Side-chain replacements in a nanobody modelled against small ribosomal subunit protein uS5

Target, small ribosomal subunit protein uS5: MSVVDMSLWEPRTELGRMVKEGKIRTIDEVFANNYIIKEPEIVDILVPGLKQELLNVNIVQRQTHAGERSLFQAVVAVGNEDGYVGVGIGKARQVRQAIEKAVREAKLNLIPVRRGCGSWKCSCDEPHSVPFVVKGKSGSVEVTLIPAPKGVGLVAGDVAKAVLRLAGVKDVWTHTRGDTRTTLNFALAVYNALRNTYYFKI

Starting nanobody, numbered sequentially along the chain rather than by an antibody scheme: QVQLVESGGGLVQAGGSLRLSCAASGSTYKRFLMGWYRQAPGKQRELVAAIDNQKDLIYADSVKGRFTLSRDNAKNTVYLQMNSLKPEDTAVYYCNVFTYTYYWGQGTQVTVSS

Co-folded model of the target and the binder:
Amino acid sequence: MSVVDMSLWEPRTELGRMVKEGKIRTIDEVFANNYIIKEPEIVDILVPGLKQELLNVNIVQRQTHAGERSLFQAVVAVGNEDGYVGVGIGKARQVRQAIEKAVREAKLNLIPVRRGCGSWKCSCDEPHSVPFVVKGKSGSVEVTLIPAPKGVGLVAGDVAKAVLRLAGVKDVWTHTRGDTRTTLNFALAVYNALRNTYYFKI
Amino acid sequence: QVQLVESGGGLVQAGGSLRLSCAASGSTYKRFLMGWYRQAPGKQRELVAAIDNQKDLIYADSVKGRFTLSRDNAKNTVYLQMNSLKPEDTAVYYCNVFTYTYYWGQGTQVTVSS
């Protein structure tokens, strides 16, 4: 199998060119400078060893000029287990292609996650939980992440655990509302809650 | 792991019908999809039909309108009703379960004569 060669990648964005030229060398620099990631190769270069987990595969209908067409839909989470996570969706006539598209989209949706010790029982200064209560929504699903003491673990269902683990959250309590059987909305609600760890009020 | 037991294949004249069945057992992993693939000699294995946990369906374009996939949750079994069979449908039909990877049955031969 061929290894993806940086010399074969033709960047299409300013960020991509800076990454290829070595002017930007870390994922932290990307977010510190407010760049938008539009090429998944940027993530492949800056976050080596990025992990991925398949959260769901299901069948959906797509409207076309010729009527409805059935497709596979895949939901994937990616993360470095150290403060960066993404969730993506892909649709295709083949499962493999749907998963590949979902992985690419998850890389494009990569976000920083602020971690901390927000629990009243834990006197550590380590980034093992969320720093404060955060909420996220998608569709009818709402997820609340609550700081938990060191050693509690991820008190969450399997979908939420996968997203939280990939983000590098080690200890957290969760509350959910709505139909969590809709895996896409549940994963996105967790992702949106994690995005709000960097929420700034104006 | 997942064990798949297929039945219902055979020889049929063009325009005829067959009903394939596949019973799945084993595995504690979530089963995202169940369905059927087929492979004619010298060709790549291709999707025929699949069903997800909410009973939404996908069919290959070549079989749409002629084949019907259904699921019996009590028996953990999928059925493929194949109507208006054509010689081009001749292949080995494989039952399939997708969890995080594909699980396959041993295959059942379907032969459609002219």

Every structure and every statement about binding below came from computation, not from experiment.

1. Asp56→Arg + Leu57→Ile + Ile58→Ala made predicted binding much weaker than that of the starting design, which remained the running best. These CDR2 positions faced the target's β-strands. Asp56 had packed against target Ile59, whereas Arg56 hydrogen-bonded to that residue's backbone. Leu57 had made a backbone hydrogen bond to target Ser70, which Ile57 only grazed. Ile58 had covered target Ile59, Ser70, Leu71 and Phe72, but the smaller Ala58 reached only Ile59 and Phe72. Elsewhere, binder Phe32 lost target Val57, binder Phe98 lost target Leu54, and the salt bridge from framework Asp61 to target Arg93 disappeared. New contacts from binder Arg31 to target Asp158 and from binder Tyr100 to target Glu53 apparently did not compensate.

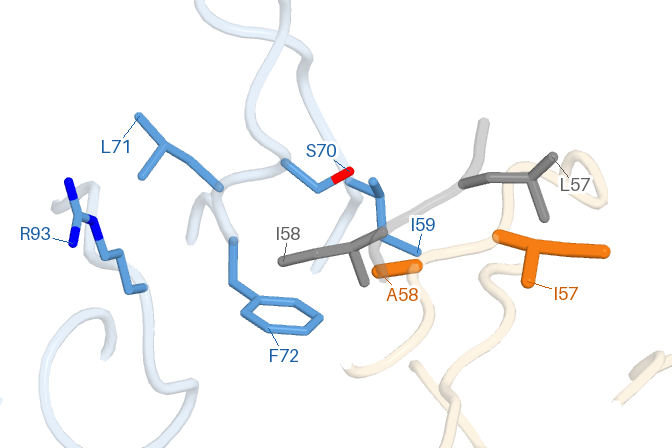
Ile58→Ala and Leu57→Ile near target Ile59, Ser70, Phe72 and Arg93, with old side chains gray, new ones orange and target residues blue. In every panel, a dashed line is a polar contact in that particular model; a bond that most other predictions lack is treated as absent in the text.

2. The Asp56→Arg + Ile58→Ala variant was predicted to be a weaker binder than the running best and was not kept. Arg56 both packed on target Ile59 and hydrogen-bonded to its backbone, while Ala58 again gave up target Ser70 and Leu71. Although binder Leu57 was retained, its hydrogen bond to target Ser70 was lost, as were the binder's Phe32 contact with target Val57 and its salt bridge to target Arg93. The decline was smaller than in design 1, which suggested that Leu57→Ile had added a cost in that particular combination.

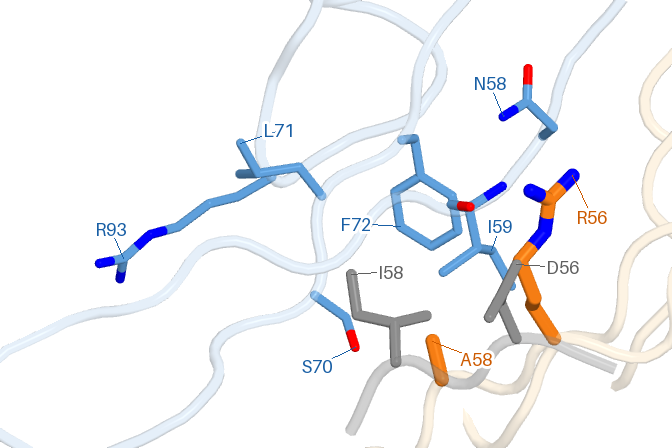
Ile58→Ala and Asp56→Arg near target Asn58, Ile59, Ser70, Phe72 and Arg93.

3. With Leu33→Phe + Asp52→Trp, predicted binding weakened greatly, and the starting design was retained. Leu33 in CDR1 had rested on a hydrophobic patch formed by target Val57, Ile59 and Phe72. Asp52 in CDR2 had packed against target Asn58 and Ile59 and hydrogen-bonded to the Ile59 backbone. The variant could not be placed reliably on the target, so its contacts were unknown. Two bulky rings may have crowded the strand, and tryptophan lacks the carboxylate with which aspartate accepts hydrogen bonds.

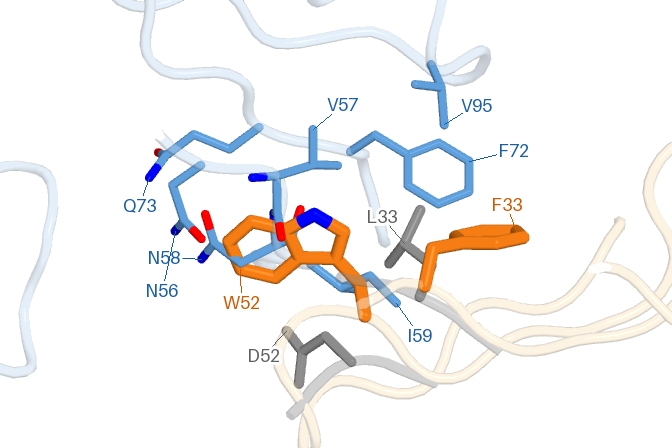
Asp52→Trp and Leu33→Phe, overlaid on the earlier design's pose, near target Val57, Asn58, Ile59 and Phe72.

4. For the Phe32→Tyr + Ala50→His variant, the prediction was that it bound the target far worse, and it was set aside. Phe32 in CDR1 had lain along the target strand from Leu54 to Val57, and Ala50 in CDR2 had touched target Phe72. No dependable bound arrangement emerged. Both replacements added size and polarity, so either an unsatisfied hydroxyl or an imidazole in the space of a methyl group could have been responsible.

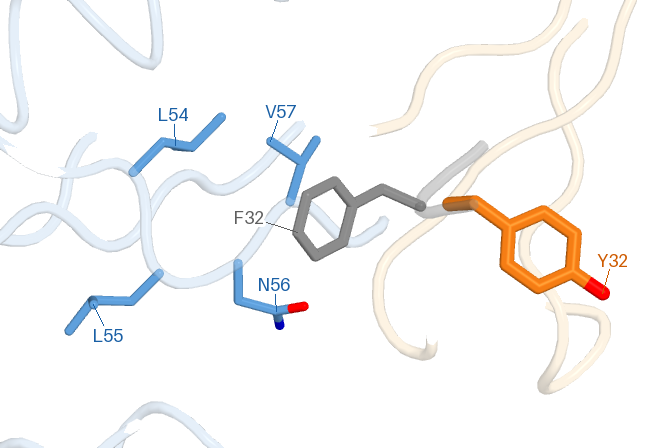
Phe32→Tyr, overlaid on the earlier design's pose, beside target Leu54, Leu55, Asn56 and Val57.

5. When the binder took on Ile51→Ser + Asp52→Arg + Ile58→Gln, the result was a large loss of predicted binding, leaving the running best unchanged. Ile51 had only brushed target Ile59, but its CDR2 neighbours supplied the hydrogen bond to that residue's backbone (Asp52) and broad packing around target Phe72 (Ile58). The model found no convincing placement. Reversing the charge at position 52 and making the other two positions polar plausibly suited this hydrophobic surface poorly, although the effects could not be separated.

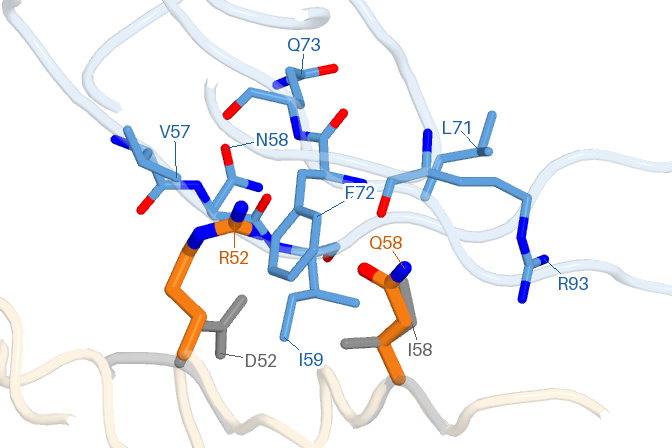
Asp52→Arg and Ile58→Gln, overlaid on the earlier design's pose, near target Asn58, Ile59, Leu71 and Phe72.

6. Carrying Leu57→Ile + Ile58→Ala + Phe98→Leu, the binder was improved in predicted binding and became the running best. Ile57 lacked the former hydrogen bond to target Ser70 and lay lightly against target Ile59, Gln61 and Ser70. Ala58 kept only target Ile59 and Phe72. In CDR3, Leu98 preserved the packing on target Leu54 and Val57 but not the phenylalanine's reach to the helix residues Val95 and Ile99; binder Leu33 now touched target Val95. Smaller hydrophobic side chains may have let the surfaces settle together, though the contacts alone did not explain the gain. The same replacements at 57 and 58 had appeared in design 1, so the outcome depended on what accompanied them.

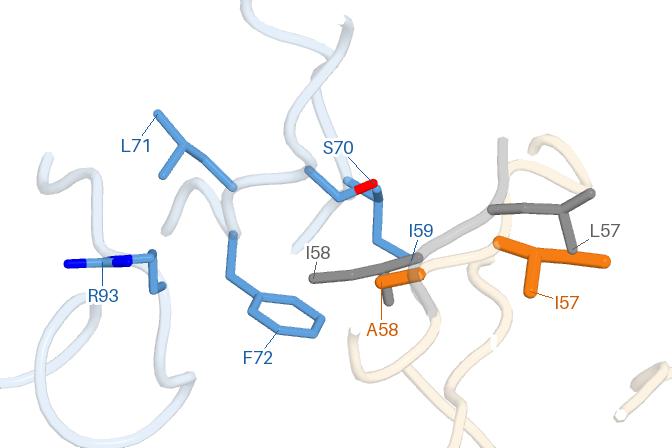
Ile58→Ala and Leu57→Ile near target Ile59, Ser70, Leu71, Phe72 and Arg93.

7. Phe32→Trp + Asp56→Glu + Ala58→Pro made predicted binding much weaker than that of design 6, which was retained. The original residues had packed on the target's Leu54–Val57 stretch (Phe32), on its Ile59 (Asp56), and on its Ile59 and Phe72 (Ala58). The variant's position on the target was uncertain. The larger indole may not have fitted along the strand, and proline, which restricts the backbone and removes an amide hydrogen, may have distorted CDR2.

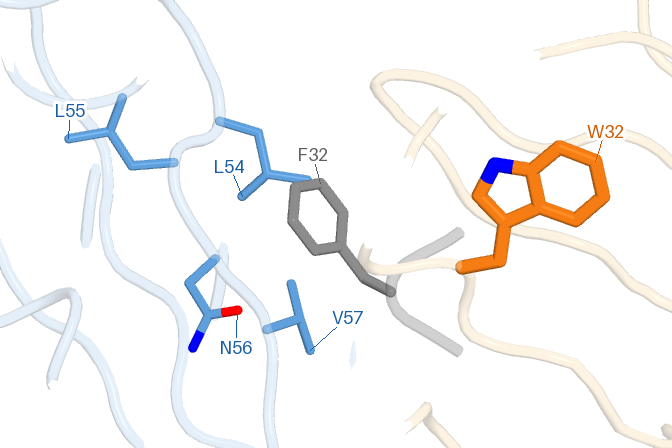
Phe32→Trp, overlaid on the earlier design's pose, beside target Leu54, Leu55, Asn56 and Val57.

8. The Phe32→Trp + Ala50→Gly + Ala58→Val variant was predicted to be a far weaker binder than the running best and was dropped. Besides changing the ring that lay on the target strand, it altered both binder alanines touching target Phe72, removing one methyl group and enlarging the other to a branched side chain. Again there was no trustworthy model of the complex. Tryptophan at 32 was shared with design 7, making it a suspect, but it was not tested alone.

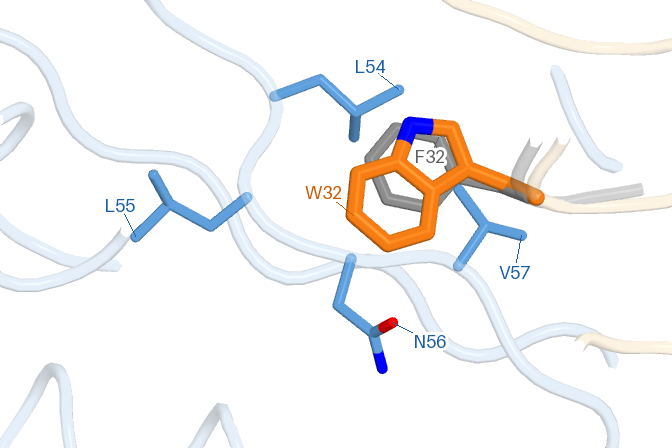
Phe32→Trp beside target Leu54, Leu55, Asn56 and Val57.

9. With Lys55→Gly + Tyr100→Gln, predicted binding improved over design 6, and this variant became the running best. Position 55 in CDR2 made no persistent target contact as either lysine or glycine. Tyr100 in CDR3 had touched target Leu54 in the starting design but had no stable contact in design 6. Gln100 packed on target Leu54 and hydrogen-bonded to its backbone. A flexible side chain ending in an amide is well suited to an exposed strand backbone, which offered a plausible explanation, although glycine might also have helped by easing the CDR2 turn.

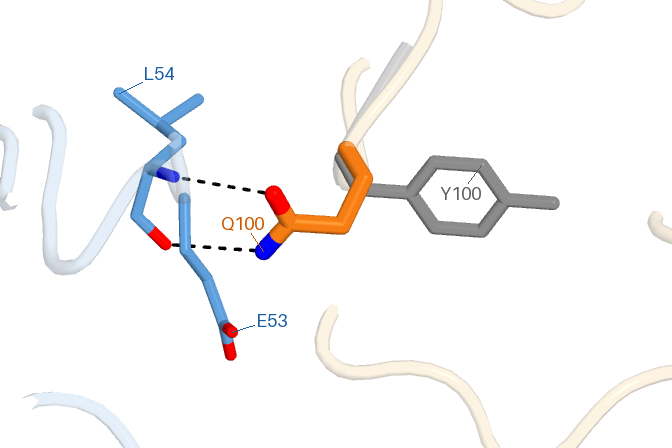
Tyr100→Gln beside target Glu53 and Leu54.

10. For the Phe32→Thr + Ile51→Leu + Asp52→Val variant, the prediction was that it bound far worse, so design 9 stayed in place. Binder Ile51 had been marginal to the interface, whereas Phe32 and Asp52 together had covered the target strand from Leu54 to Ile59. No reliable complex was obtained. Threonine offers much less packing surface than phenylalanine, and a valine side chain cannot hydrogen-bond to the backbone of target Ile59, so the hold on the strand may have been loosened at both ends.

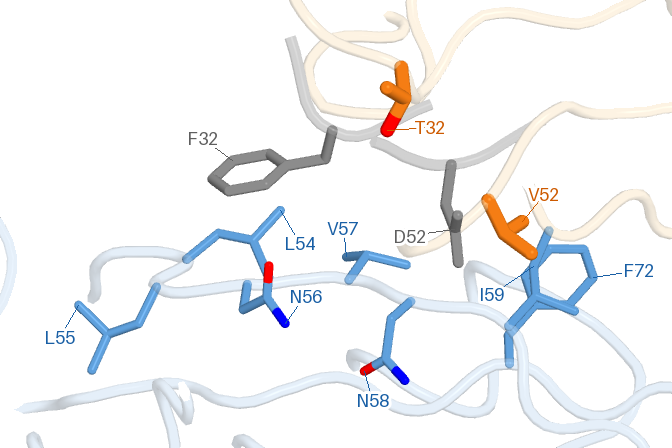
Asp52→Val and Phe32→Thr, overlaid on the earlier design's pose, along target Leu54 to Ile59 and near Phe72.

11. When the binder took on Phe32→Ile + Tyr102→Leu, the result was a loss of predicted binding, and neither replacement was carried forward. Ile32 kept target Leu54, Asn56 and Val57 but no longer reached Leu55. Tyr102 in CDR3 had skimmed the target helix at Val95 and Arg96, whereas Leu102 made no lasting contact. Binder Leu98 gained target Ile99, but Asp56 lost target Ile59, Ala58 lost target Phe72, and Asp61 lost its salt bridge to target Arg93. These distant losses suggested that the binder had shifted on the target.

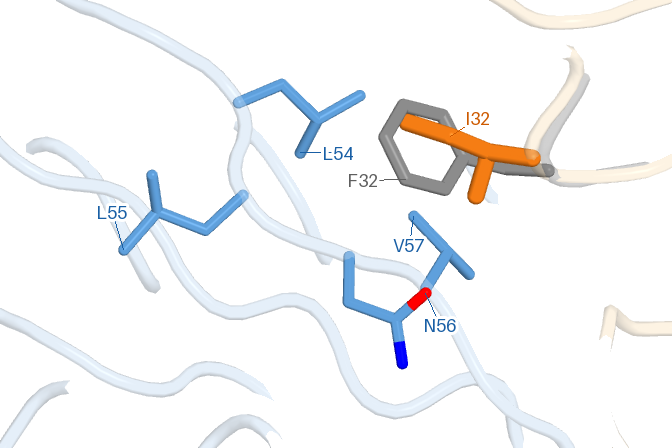
Phe32→Ile beside target Leu54, Leu55, Asn56 and Val57.

12. Carrying Ala58→Pro + Tyr102→His, the binder was severely impaired in predicted binding relative to the running best, which was kept. Ala58 had sat against target Ile59 and Phe72, and Tyr102 at the fringe of the target helix. The variant could not be positioned with confidence. Proline at 58 had also been present in design 7, consistent with a backbone constraint that CDR2 accommodated poorly, but a contribution from histidine could not be excluded.

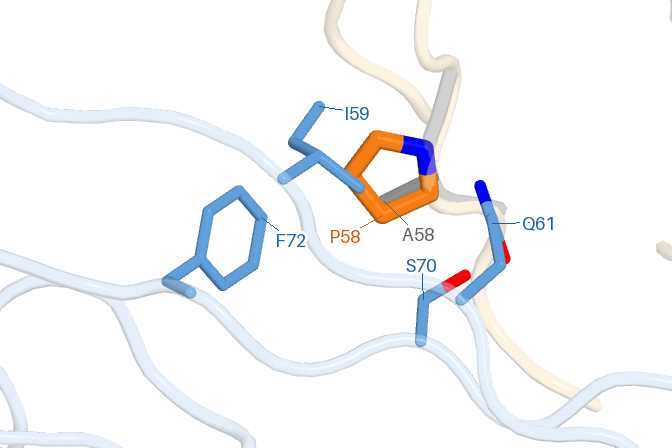
Ala58→Pro, overlaid on the earlier design's pose, near target Ile59, Gln61, Ser70 and Phe72.

13. Asp52→Ser + Asp56→His + Ile57→Gln made predicted binding much weaker, and design 9 remained the running best. In that design, both CDR2 aspartates packed on target Ile59, Asp52 hydrogen-bonded to its backbone, and the backbone of Ile57 hydrogen-bonded to target Gln61. The variant had no well-defined binding mode. Serine may have been too short to stand in for Asp52, and changing all these side chains together may have reshaped the loop.

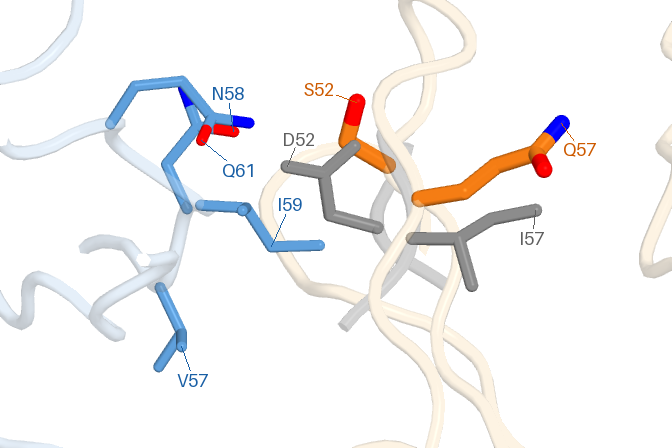
Asp52→Ser and Ile57→Gln near target Val57, Asn58, Ile59 and Gln61.

14. The Asp56→Arg + Thr99→Lys + Tyr102→Glu variant was about the same as the running best in predicted binding and did not displace it. Arg56 packed on target Ile59 as the aspartate had. In CDR3, Lys99, like the threonine, only grazed target Leu54, while Glu102 lost the tyrosine's light contact with the helix. Binder Tyr29 gained a hydrogen bond to target Asp158, and binder Lys30 packed against the same residue. These positions appeared to tolerate charge changes, perhaps because they were peripheral, though gains and losses might have cancelled.

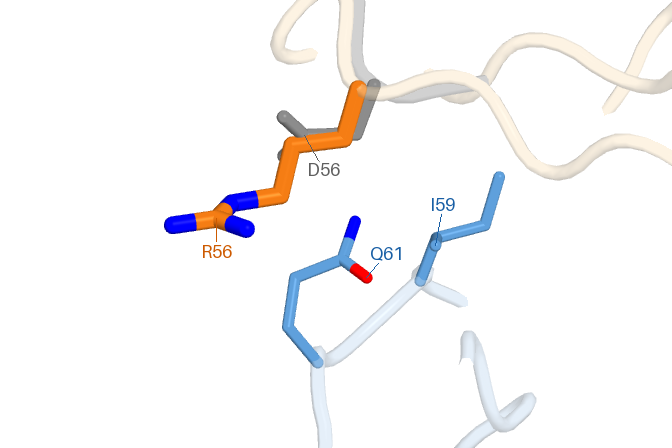
Asp56→Arg near target Ile59 and Gln61.

15. With Phe32→Trp + Leu33→Arg, predicted binding weakened sharply, and the variant was discarded. In the running best, Phe32 followed the target strand, and Leu33 contacted target Val57, Ile59, Phe72 and Val95. No credible docked structure resulted. Arginine would have brought a charge into that hydrophobic patch, a likely penalty in addition to any crowding by tryptophan.

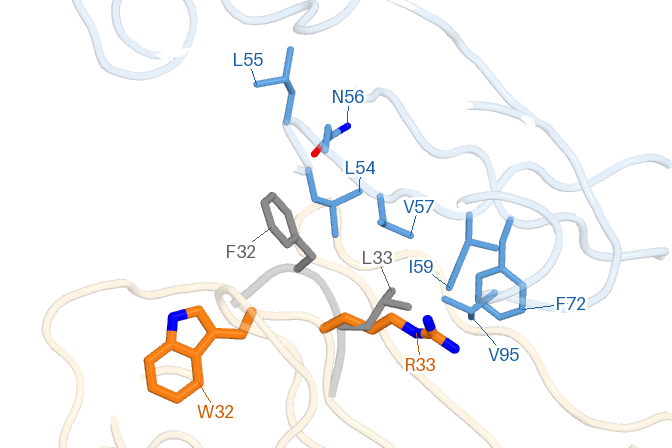
Leu33→Arg and Phe32→Trp, overlaid on the earlier design's pose, near target Leu54, Val57, Ile59, Phe72 and Val95.

16. For the Asp52→Thr + Leu98→Val + Thr99→Val variant, the prediction was that it bound far worse, and the running best stood. Thr52 still packed on target Asn58 and Ile59 but lacked the hydrogen bond to the Ile59 backbone. Val98 only brushed target Leu54, Val95 and Ile99, where leucine had packed on Leu54 and Val57; position 99 remained marginal. Binder Leu33 lost target Val57 and Ile59, and binder Ala58 lost target Phe72. A new hydrogen bond from binder Gln54 to target Asn56, and packing of binder Gln100 on target Glu53, apparently could not offset the thinner hydrophobic centre.

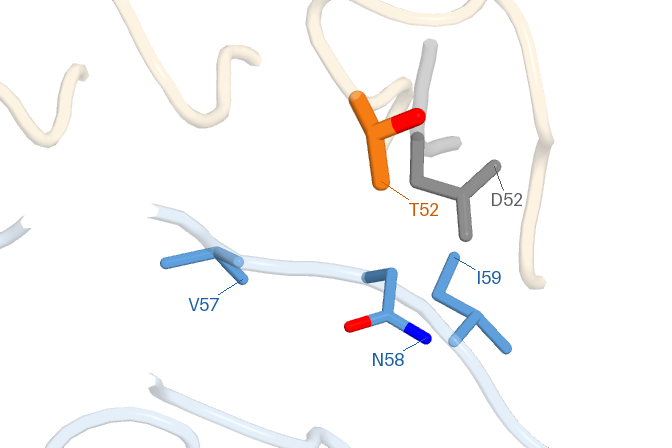
Asp52→Thr beside target Val57, Asn58 and Ile59.

Design 9 was the best overall, with a confidently modelled interface and far better predicted binding than the start. It carried Lys55→Gly + Leu57→Ile + Ile58→Ala + Phe98→Leu + Tyr100→Gln.

Final sequence: QVQLVESGGGLVQAGGSLRLSCAASGSTYKRFLMGWYRQAPGKQRELVAAIDNQGDIAYADSVKGRFTLSRDNAKNTVYLQMNSLKPEDTAVYYCNVLTQTYYWGQGTQVTVSS

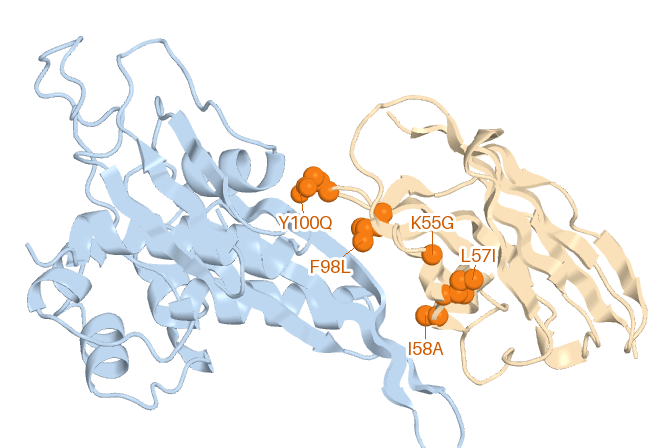
The whole final complex, with the target pale blue, the binder pale orange and the side chains that differ from the start as orange spheres.

The predictions favored a binder that covered the target's Leu54–Ile59 strand and neighbouring Phe72 with well-fitting hydrophobic side chains. On the binder, this meant phenylalanine at 32 along the strand, leucine at 33 on the central patch, leucine at 98 against target Leu54 and Val57, and framework Leu47 with small alanines at 50 and 58 around target Phe72. The favored polar contacts were from binder Asp52 and Gln100 to the target backbone at Ile59 and Leu54, respectively, from the binder backbone at 57 to target Gln61, and from binder Asp61 to target Arg93. Binder positions 56, 99 and 102 appeared more permissive, and contacts with target Asp158 never accompanied an improvement.

Because replacements were always tested in groups, the cautions applied to combinations rather than to proven single causes. The predictions disfavored every design that altered binder Phe32, Leu33, Ala50 or Asp52, as well as those with proline, glutamine or valine at 58 or valine at 98. They favored avoiding extra bulk or charge over the hydrophobic patch while preserving the hydrogen bonds to the strand backbone.